The site on the bacterial histone acetyltransferase HPA2 poses a problem of mixed charge. Arginines and acidic residues lie side by side on its strands and loops, so a binder side chain that pairs with one risks repulsion from the next. All outcomes here are predictions drawn from modelled target–binder complexes, and neither structures nor binding are measured.

Target sequence: MSTTTELRVTTWSLEMRSAPRTPPRIAPEGLELRTIARPPLHFYRYLYETVGAPWLWVDRRRMDDAALATIVHDARVEIAVAYERGVPAGYYELDRRVPREVELAYFGLVPEAIGRGIGPWLLDAAIRRAWDAPEVERVWVHTCSLDHPSARATYERAGFTVYDVKETLQADPRPLPITPR

Starting minibinder: MKLSPEARKDFEEFLRKTQEKYGRGVRDDPEKFEKFVKDLEKFYEEFEKKHGKKQFEELRRLTSEFLR

Modelled complex:
Amino acid sequence: MSTTTELRVTTWSLEMRSAPRTPPRIAPEGLELRTIARPPLHFYRYLYETVGAPWLWVDRRRMDDAALATIVHDARVEIAVAYERGVPAGYYELDRRVPREVELAYFGLVPEAIGRGIGPWLLDAAIRRAWDAPEVERVWVHTCSLDHPSARATYERAGFTVYDVKETLQADPRPLPITPR
Amino acid sequence: MKLSPEARKDFEEFLRKTQEKYGRGVRDDPEKFEKFVKDLEKFYEEFEKKHGKKQFEELRRLTSEFLR
């Protein structure tokens, strides 16, 4: 058995228990948002990998196509893509499978879209979409020290509150090959 | 807030039954997860009725951490 380097990862769990009362953020010029119901798996993987690679997102990359399709083709898992003049700029994934709540499972921008005001708008859109069903009582998200360093503050400014902080040791995924699709 | 002793006993019983039925990693197996969600719906309804809103809020935090 080879030994891999372990990373000390801090994870913050955050929640919101009521919908925002403020007006929706205005979309930046040239941005539009579209939901997709059953994304082609190659397209979902493009979004996930392009958005998540800088932050070492690996969970969806490790799934074969059958497992991935069972999740991202489920009607209760909602995926929306932000397009800037026809080019994907970011996306979010809302998971409604646990009753009476929504998890913001993934949210982020492609690298060239970061720092241009798109993130706060996309996050606001995701939050409002999550609350757009009357039975929803809670929206939650988690982020970790491997994510964008501003991620926790961004969620807090949007109205999320930290309810748990946990430190774990996780194998560094970078030395290991990613399982073929 | 923490769960009361009675509420903690109910949650621990639910987790024990879940582990017996599905083993570990229930979120990573889509078929098991769908069955788990149905169990969770019933448990949520019973738990909120028995223990009230504040205890239920804490339960959902704990459930999120169990699934994470």

Each step makes swaps in the template, the best binder so far, and is compared with it. Swaps always refer to binder residues.

Step 1 combines P30K and R61K, and predicted affinity is much lower. In the template, Pro30 of helix 2 rests against target Thr70, while Arg61 of helix 3 pairs with target Glu15 and lies against Tyr163. Lysine keeps that charge but lacks arginine's flat guanidinium group. The variant cannot be placed reliably, so its contacts are unknown.

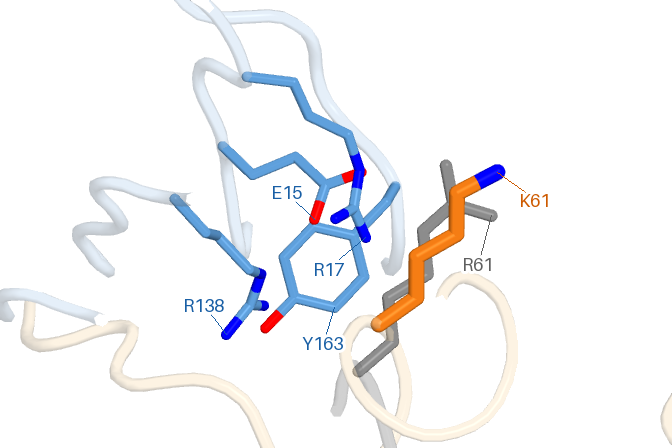
R61K overlaid on the template pose near target Glu15 and Tyr163, with the old side chain gray, the new one orange and target residues blue. These views use one predicted model apiece and draw its polar contacts as dashes; the discussion ignores those that don't recur across predictions.

With D28N and R60Y, step 2 is predicted to bind far worse. The binder's loop residue Asp28 has no steady partner, whereas Arg60 on helix 3 forms a salt bridge with target Glu137. Tyrosine gives up that charge, but without a dependable pose neither swap can be blamed.

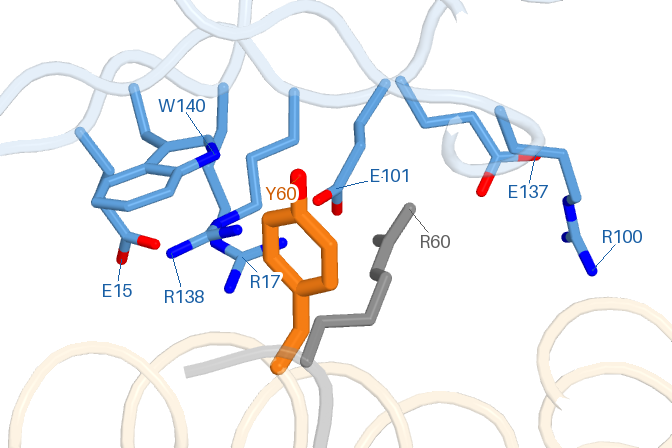
R60Y overlaid on the template pose near target Arg100, Glu137 and Arg138.

P30R, E41A and F56H, in step 3, are strongly disfavored by the calculation. They alter side chains that lie against target Thr70, Pro99 and Arg100, respectively. Poorer packing is plausible, although the variant's placement is too uncertain to show it.

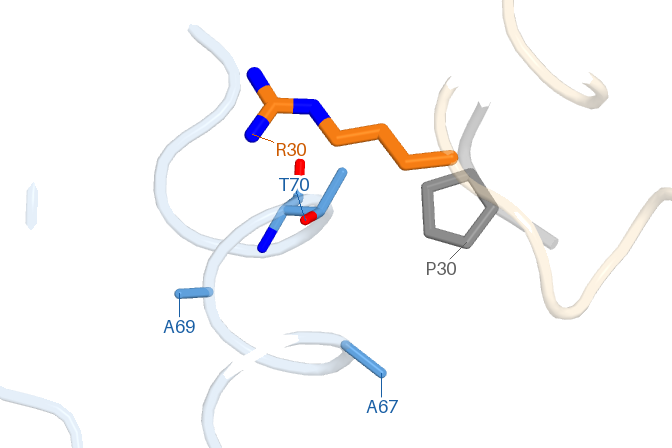
P30R overlaid on the template pose near target Ala67 and Thr70.

Step 4 introduces E48D, R61S and S64T, and the modelled interface deteriorates sharply. Binder Glu48 and Arg61 form salt bridges with target Arg100 and Glu15, which shorter side chains may fail to reach. Threonine adds a branch where binder Ser64 hydrogen-bonds to target Arg138. No trustworthy pose emerges.

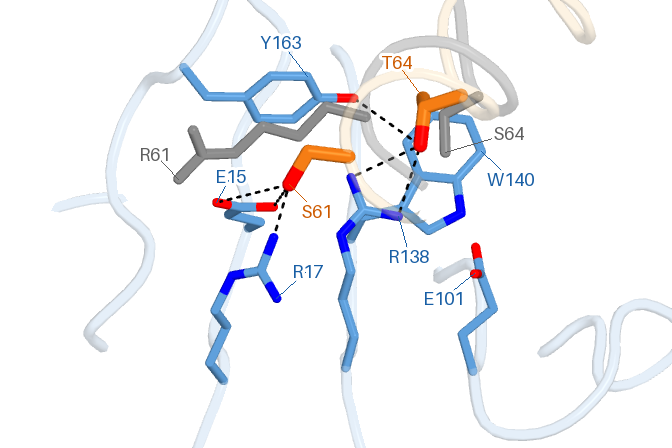
R61S and S64T beside target Glu15, Arg138 and Trp140.

In step 5, F33Y and E34Q give much lower predicted affinity. On helix 2, Phe33 lies against target Arg97, and Glu34 pairs with target Arg76 close to Asp74. Glutamine would ease the acidic repulsion but forfeit the salt bridge. Though both swaps are conservative, the binding mode becomes uncertain.

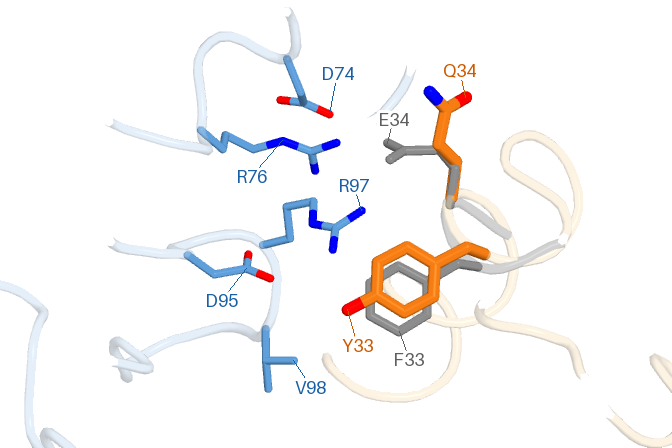
F33Y and E34Q overlaid on the template pose near target Asp74, Arg76 and Arg97.

Step 6, with E41W, E48Y and R68T, is also heavily disfavored by the calculation. It adds bulk beside target Pro99, removes the acid paired with target Arg100, and shortens the binder's terminal residue, which touches target His142. The model offers no reliable arrangement to separate these effects.

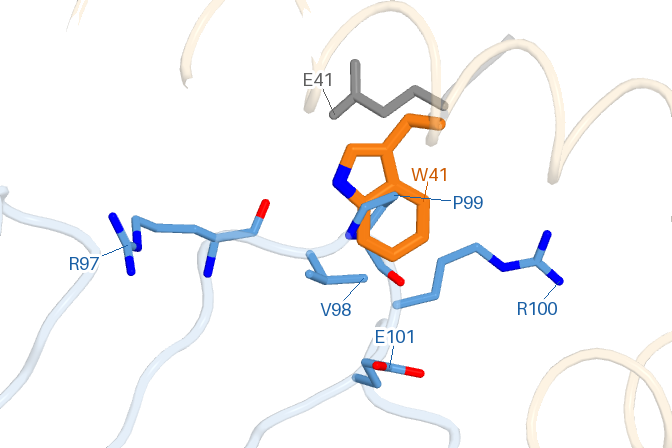
E41W overlaid on the template pose near target Pro99 and Arg100.

Step 7 brings Y44R, F56R and R60E, and the modelled interface improves. On helix 2, Tyr44 only grazes the target, whereas Arg44 forms a salt bridge with target Glu101. On helix 3, Arg56 trades phenylalanine's contact with target Arg100 for a salt bridge to Glu137, formerly the partner of binder Arg60. Glu60 pairs with target Arg17.

The new pairs appear to outweigh the costs: binder Glu48 loses its salt bridge, and Arg56 and Glu60 sit near like charges on the target, Arg17 and Glu137 respectively. No swap is isolated, and all three enter the template.

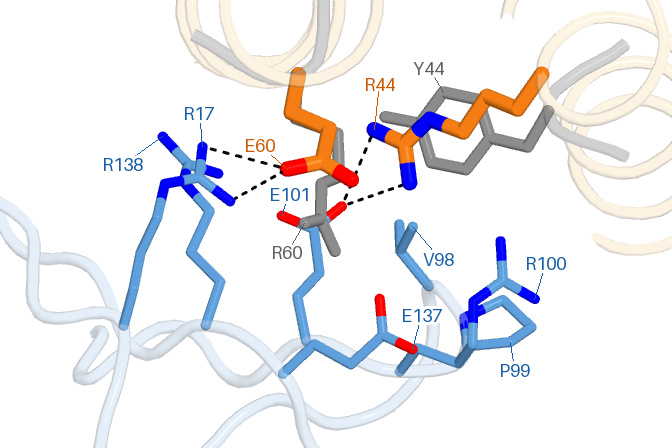
R60E and Y44R beside target Arg17, Glu101 and Glu137.

With L59G and E60Y, step 8 has higher predicted affinity and becomes the template. Binder position 59 has no steady contact before or after. Tyr60 gives up the salt bridge to target Arg17, but lies against Glu101 and Arg138 and hydrogen-bonds to Glu137, an acid that Glu60 probably repelled. Elsewhere, binder Asp28 reaches target Met63, and binder Arg68 hydrogen-bonds to target Ser13.

A neutral ring with a hydroxyl seems suited to this patch of mixed charge, though the glycine may also contribute. Tyr60 was present in step 2 as well, so its value probably depends on the accompanying residues.

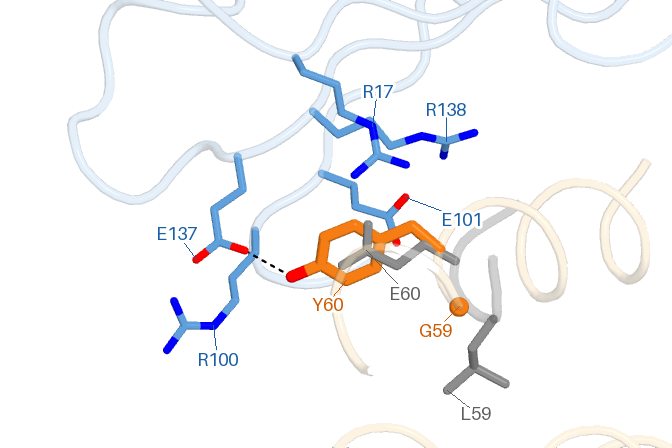
E60Y and L59G beside target Glu101, Glu137 and Arg138.

L40M, E58K and Y60F make step 9 a far worse predicted binder. Met40 gains contact with target Val98, while Lys58 finds no partner. Phe60 cannot hydrogen-bond to target Glu137 and only brushes the surface, and binder Glu65 loses its hydrogen bonds to target Ser13 and Tyr163. The missing hydroxyl is a plausible cause.

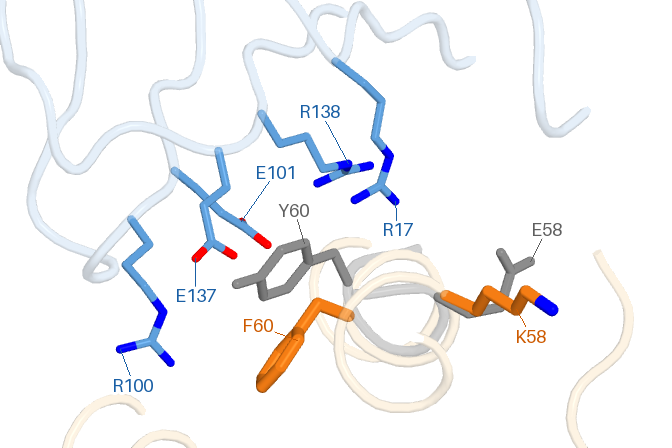
Y60F and E58K beside target Arg17, Glu101 and Glu137.

Step 10 combines R27V, F33M and E34V, and predicted affinity falls steeply. Valines cannot make the salt bridges that binder Arg27 and Glu34 form with target Glu103 and Arg76, and methionine removes the ring against target Arg97. The resulting complex is too uncertain to interpret.

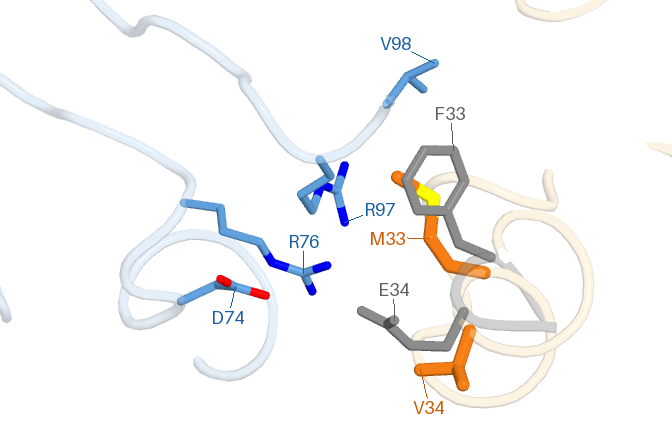
E34V and F33M overlaid on the template pose near target Arg76 and Arg97.

The calculation strongly disfavors F33W, Y60W and S64W in step 11. Each enlarges a side chain already touching the target, and the latter two remove hydroxyls bonded to target Glu137 and Arg138. Crowding is possible, but no credible pose confirms it.

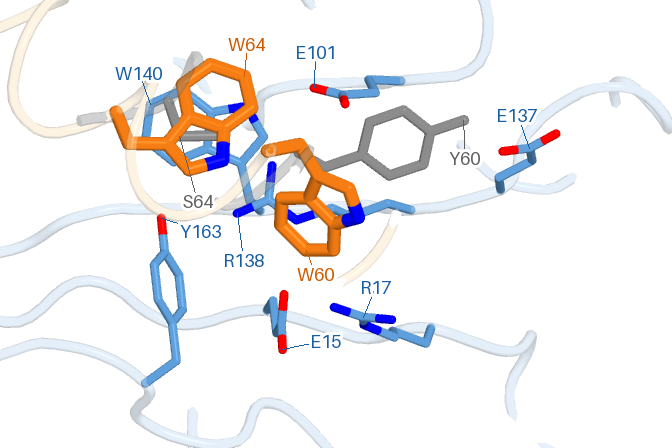
Y60W and S64W beside target Glu137, Arg138 and Trp140.

Step 12, with R44V, R56F and Y60R, is predicted to bind much worse. Val44 and Phe56 lose the salt bridges to target Glu101 and Glu137 and merely skim Arg100. Binder Arg60 pairs with both acids, but sits near target Arg100 and Arg138. One arginine among like charges apparently cannot replace the three original side chains.

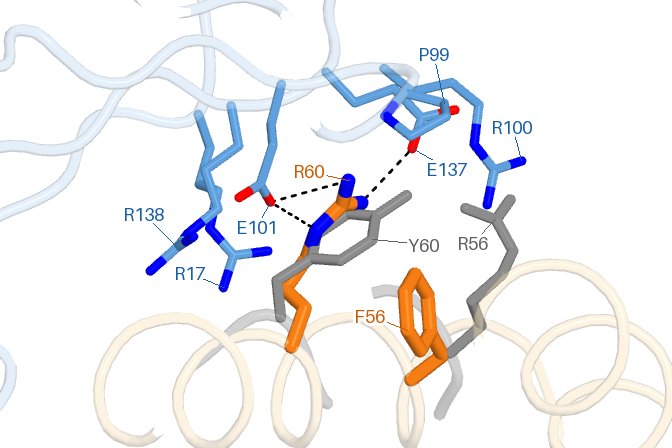
Y60R and R56F beside target Arg100, Glu101, Glu137 and Arg138.

R61L, S64A and E65A follow in step 13, and the modelled interface deteriorates greatly. Leu61 still touches target Tyr163, and Ala64 touches Trp140 and Tyr163. However, helix 3 loses its salt bridge to target Glu15 and its hydrogen bonds to Arg138, Ser13 and Tyr163. Nonpolar contact alone seems insufficient on these strands.

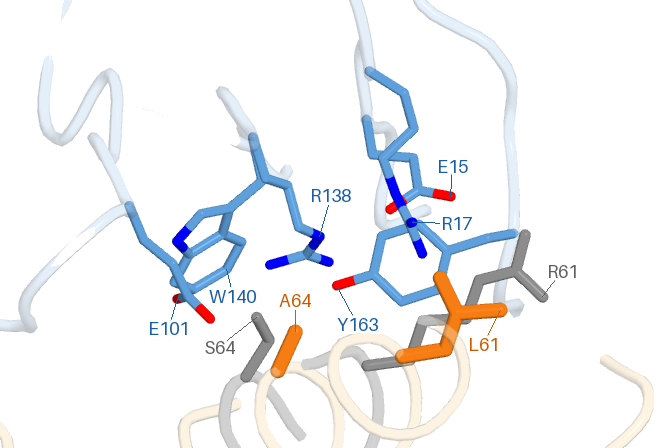
R61L and S64A beside target Glu15, Trp140 and Tyr163.

In step 14, V37Y, E57D and E65R give far lower predicted affinity. Binder Val37 sits against target Pro99, Glu57 has a backbone hydrogen bond with target Arg17, and Glu65 hydrogen-bonds to target Ser13 and Tyr163. Arg65 might pair with target Asp164, but Lys166 is also nearby, and the pose is unresolved.

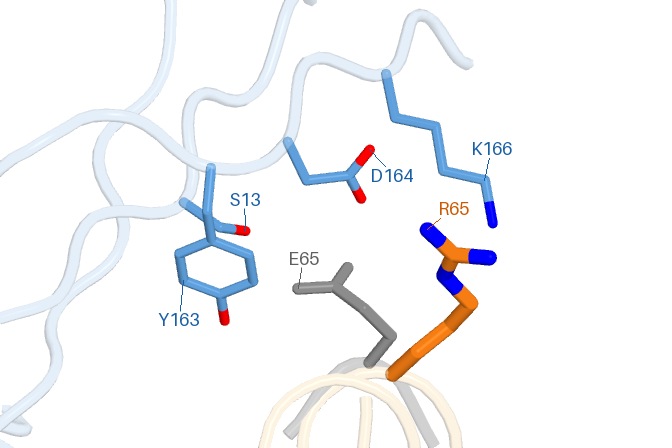
E65R beside target Ser13, Tyr163, Asp164 and Lys166.

Step 15 pairs V37R with E65A and is predicted to bind worse. Arg37 keeps the contact with target Pro99 and hydrogen-bonds to the Arg97 backbone, but approaches the positive charge of Arg76. Ala65 loses both of glutamate's hydrogen bonds. Either the repulsion or the lost bonds could account for the decline.

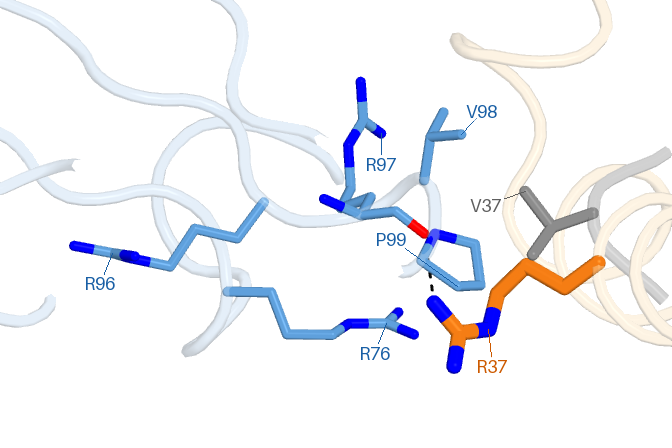
V37R beside target Arg76, Arg97 and Pro99.

With R44N, R56F and E58D in step 16, the modelled interface deteriorates markedly. Asn44 has no steady partner, and Phe56 lies against target Arg100 instead of pairing with Glu137. Binder position 58 remains marginal. As in step 12, losing both arginine salt bridges is the likely cause, here even with Tyr60 retained.

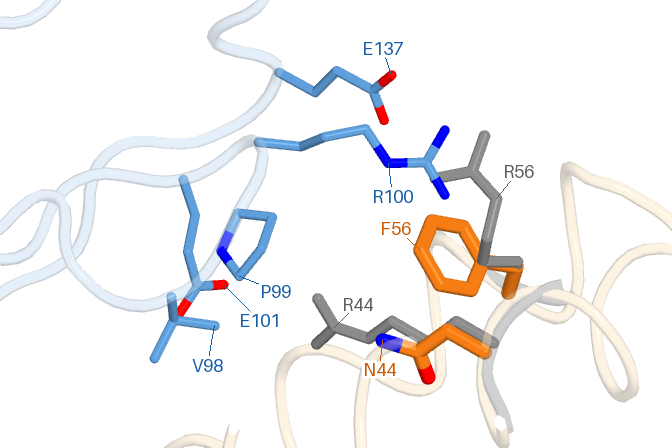
R56F and R44N beside target Arg100, Glu101 and Glu137.

Step 17 introduces E41D, E58Y and Y60L, and predicted affinity is much lower. Asp41 exchanges contact with target Pro99 for a salt bridge to Arg100, which binder Arg44 now also approaches. Tyr58 hardly meets the target. Leu60 keeps contact with target Glu101 and Arg138 but loses the hydrogen bond to Glu137, again suggesting a role for the hydroxyl.

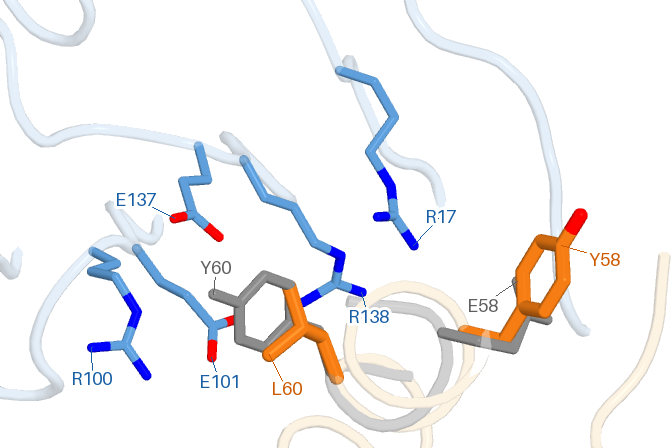
Y60L and E58Y beside target Arg17, Glu101, Glu137 and Arg138.

The best design overall comes from step 8 and carries Y44R, F56R, L59G and R60Y relative to the start. It is predicted to bind far better than the starting binder, with a confidently modelled interface.

Final sequence: MKLSPEARKDFEEFLRKTQEKYGRGVRDDPEKFEKFVKDLEKFREEFEKKHGKKQREEGYRLTSEFLR

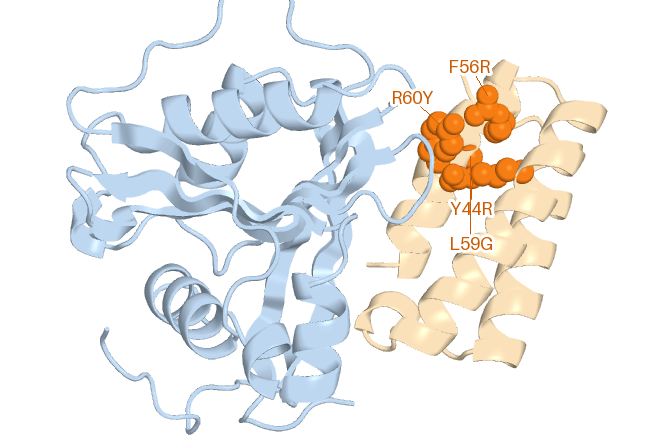
The final complex, with the target pale blue, the binder pale orange and side chains that differ from the start as orange spheres.

The predictions favor arginines at binder positions 44 and 56, paired with target Glu101 and Glu137, and alongside them a tyrosine at 60 that lies against target Arg138 and hydrogen-bonds to Glu137. Further along helix 3, they favor polar side chains: Arg61 for target Glu15, the small Ser64 for Arg138, and Glu65 for Ser13 and Tyr163. At the other end, the favored design keeps Arg27 and Glu34 paired with target Glu103 and Arg76, while Pro30, Phe33 and Val37 cover target Thr70, Arg97 and Pro99.

The calculation disfavors variants that replace these polar contacts with nonpolar ones, enlarge side chains already in contact, or place arginine among the target's own arginines without enough compensation. Because every step combines swaps, these preferences are firmer for groups of residues than for any single position.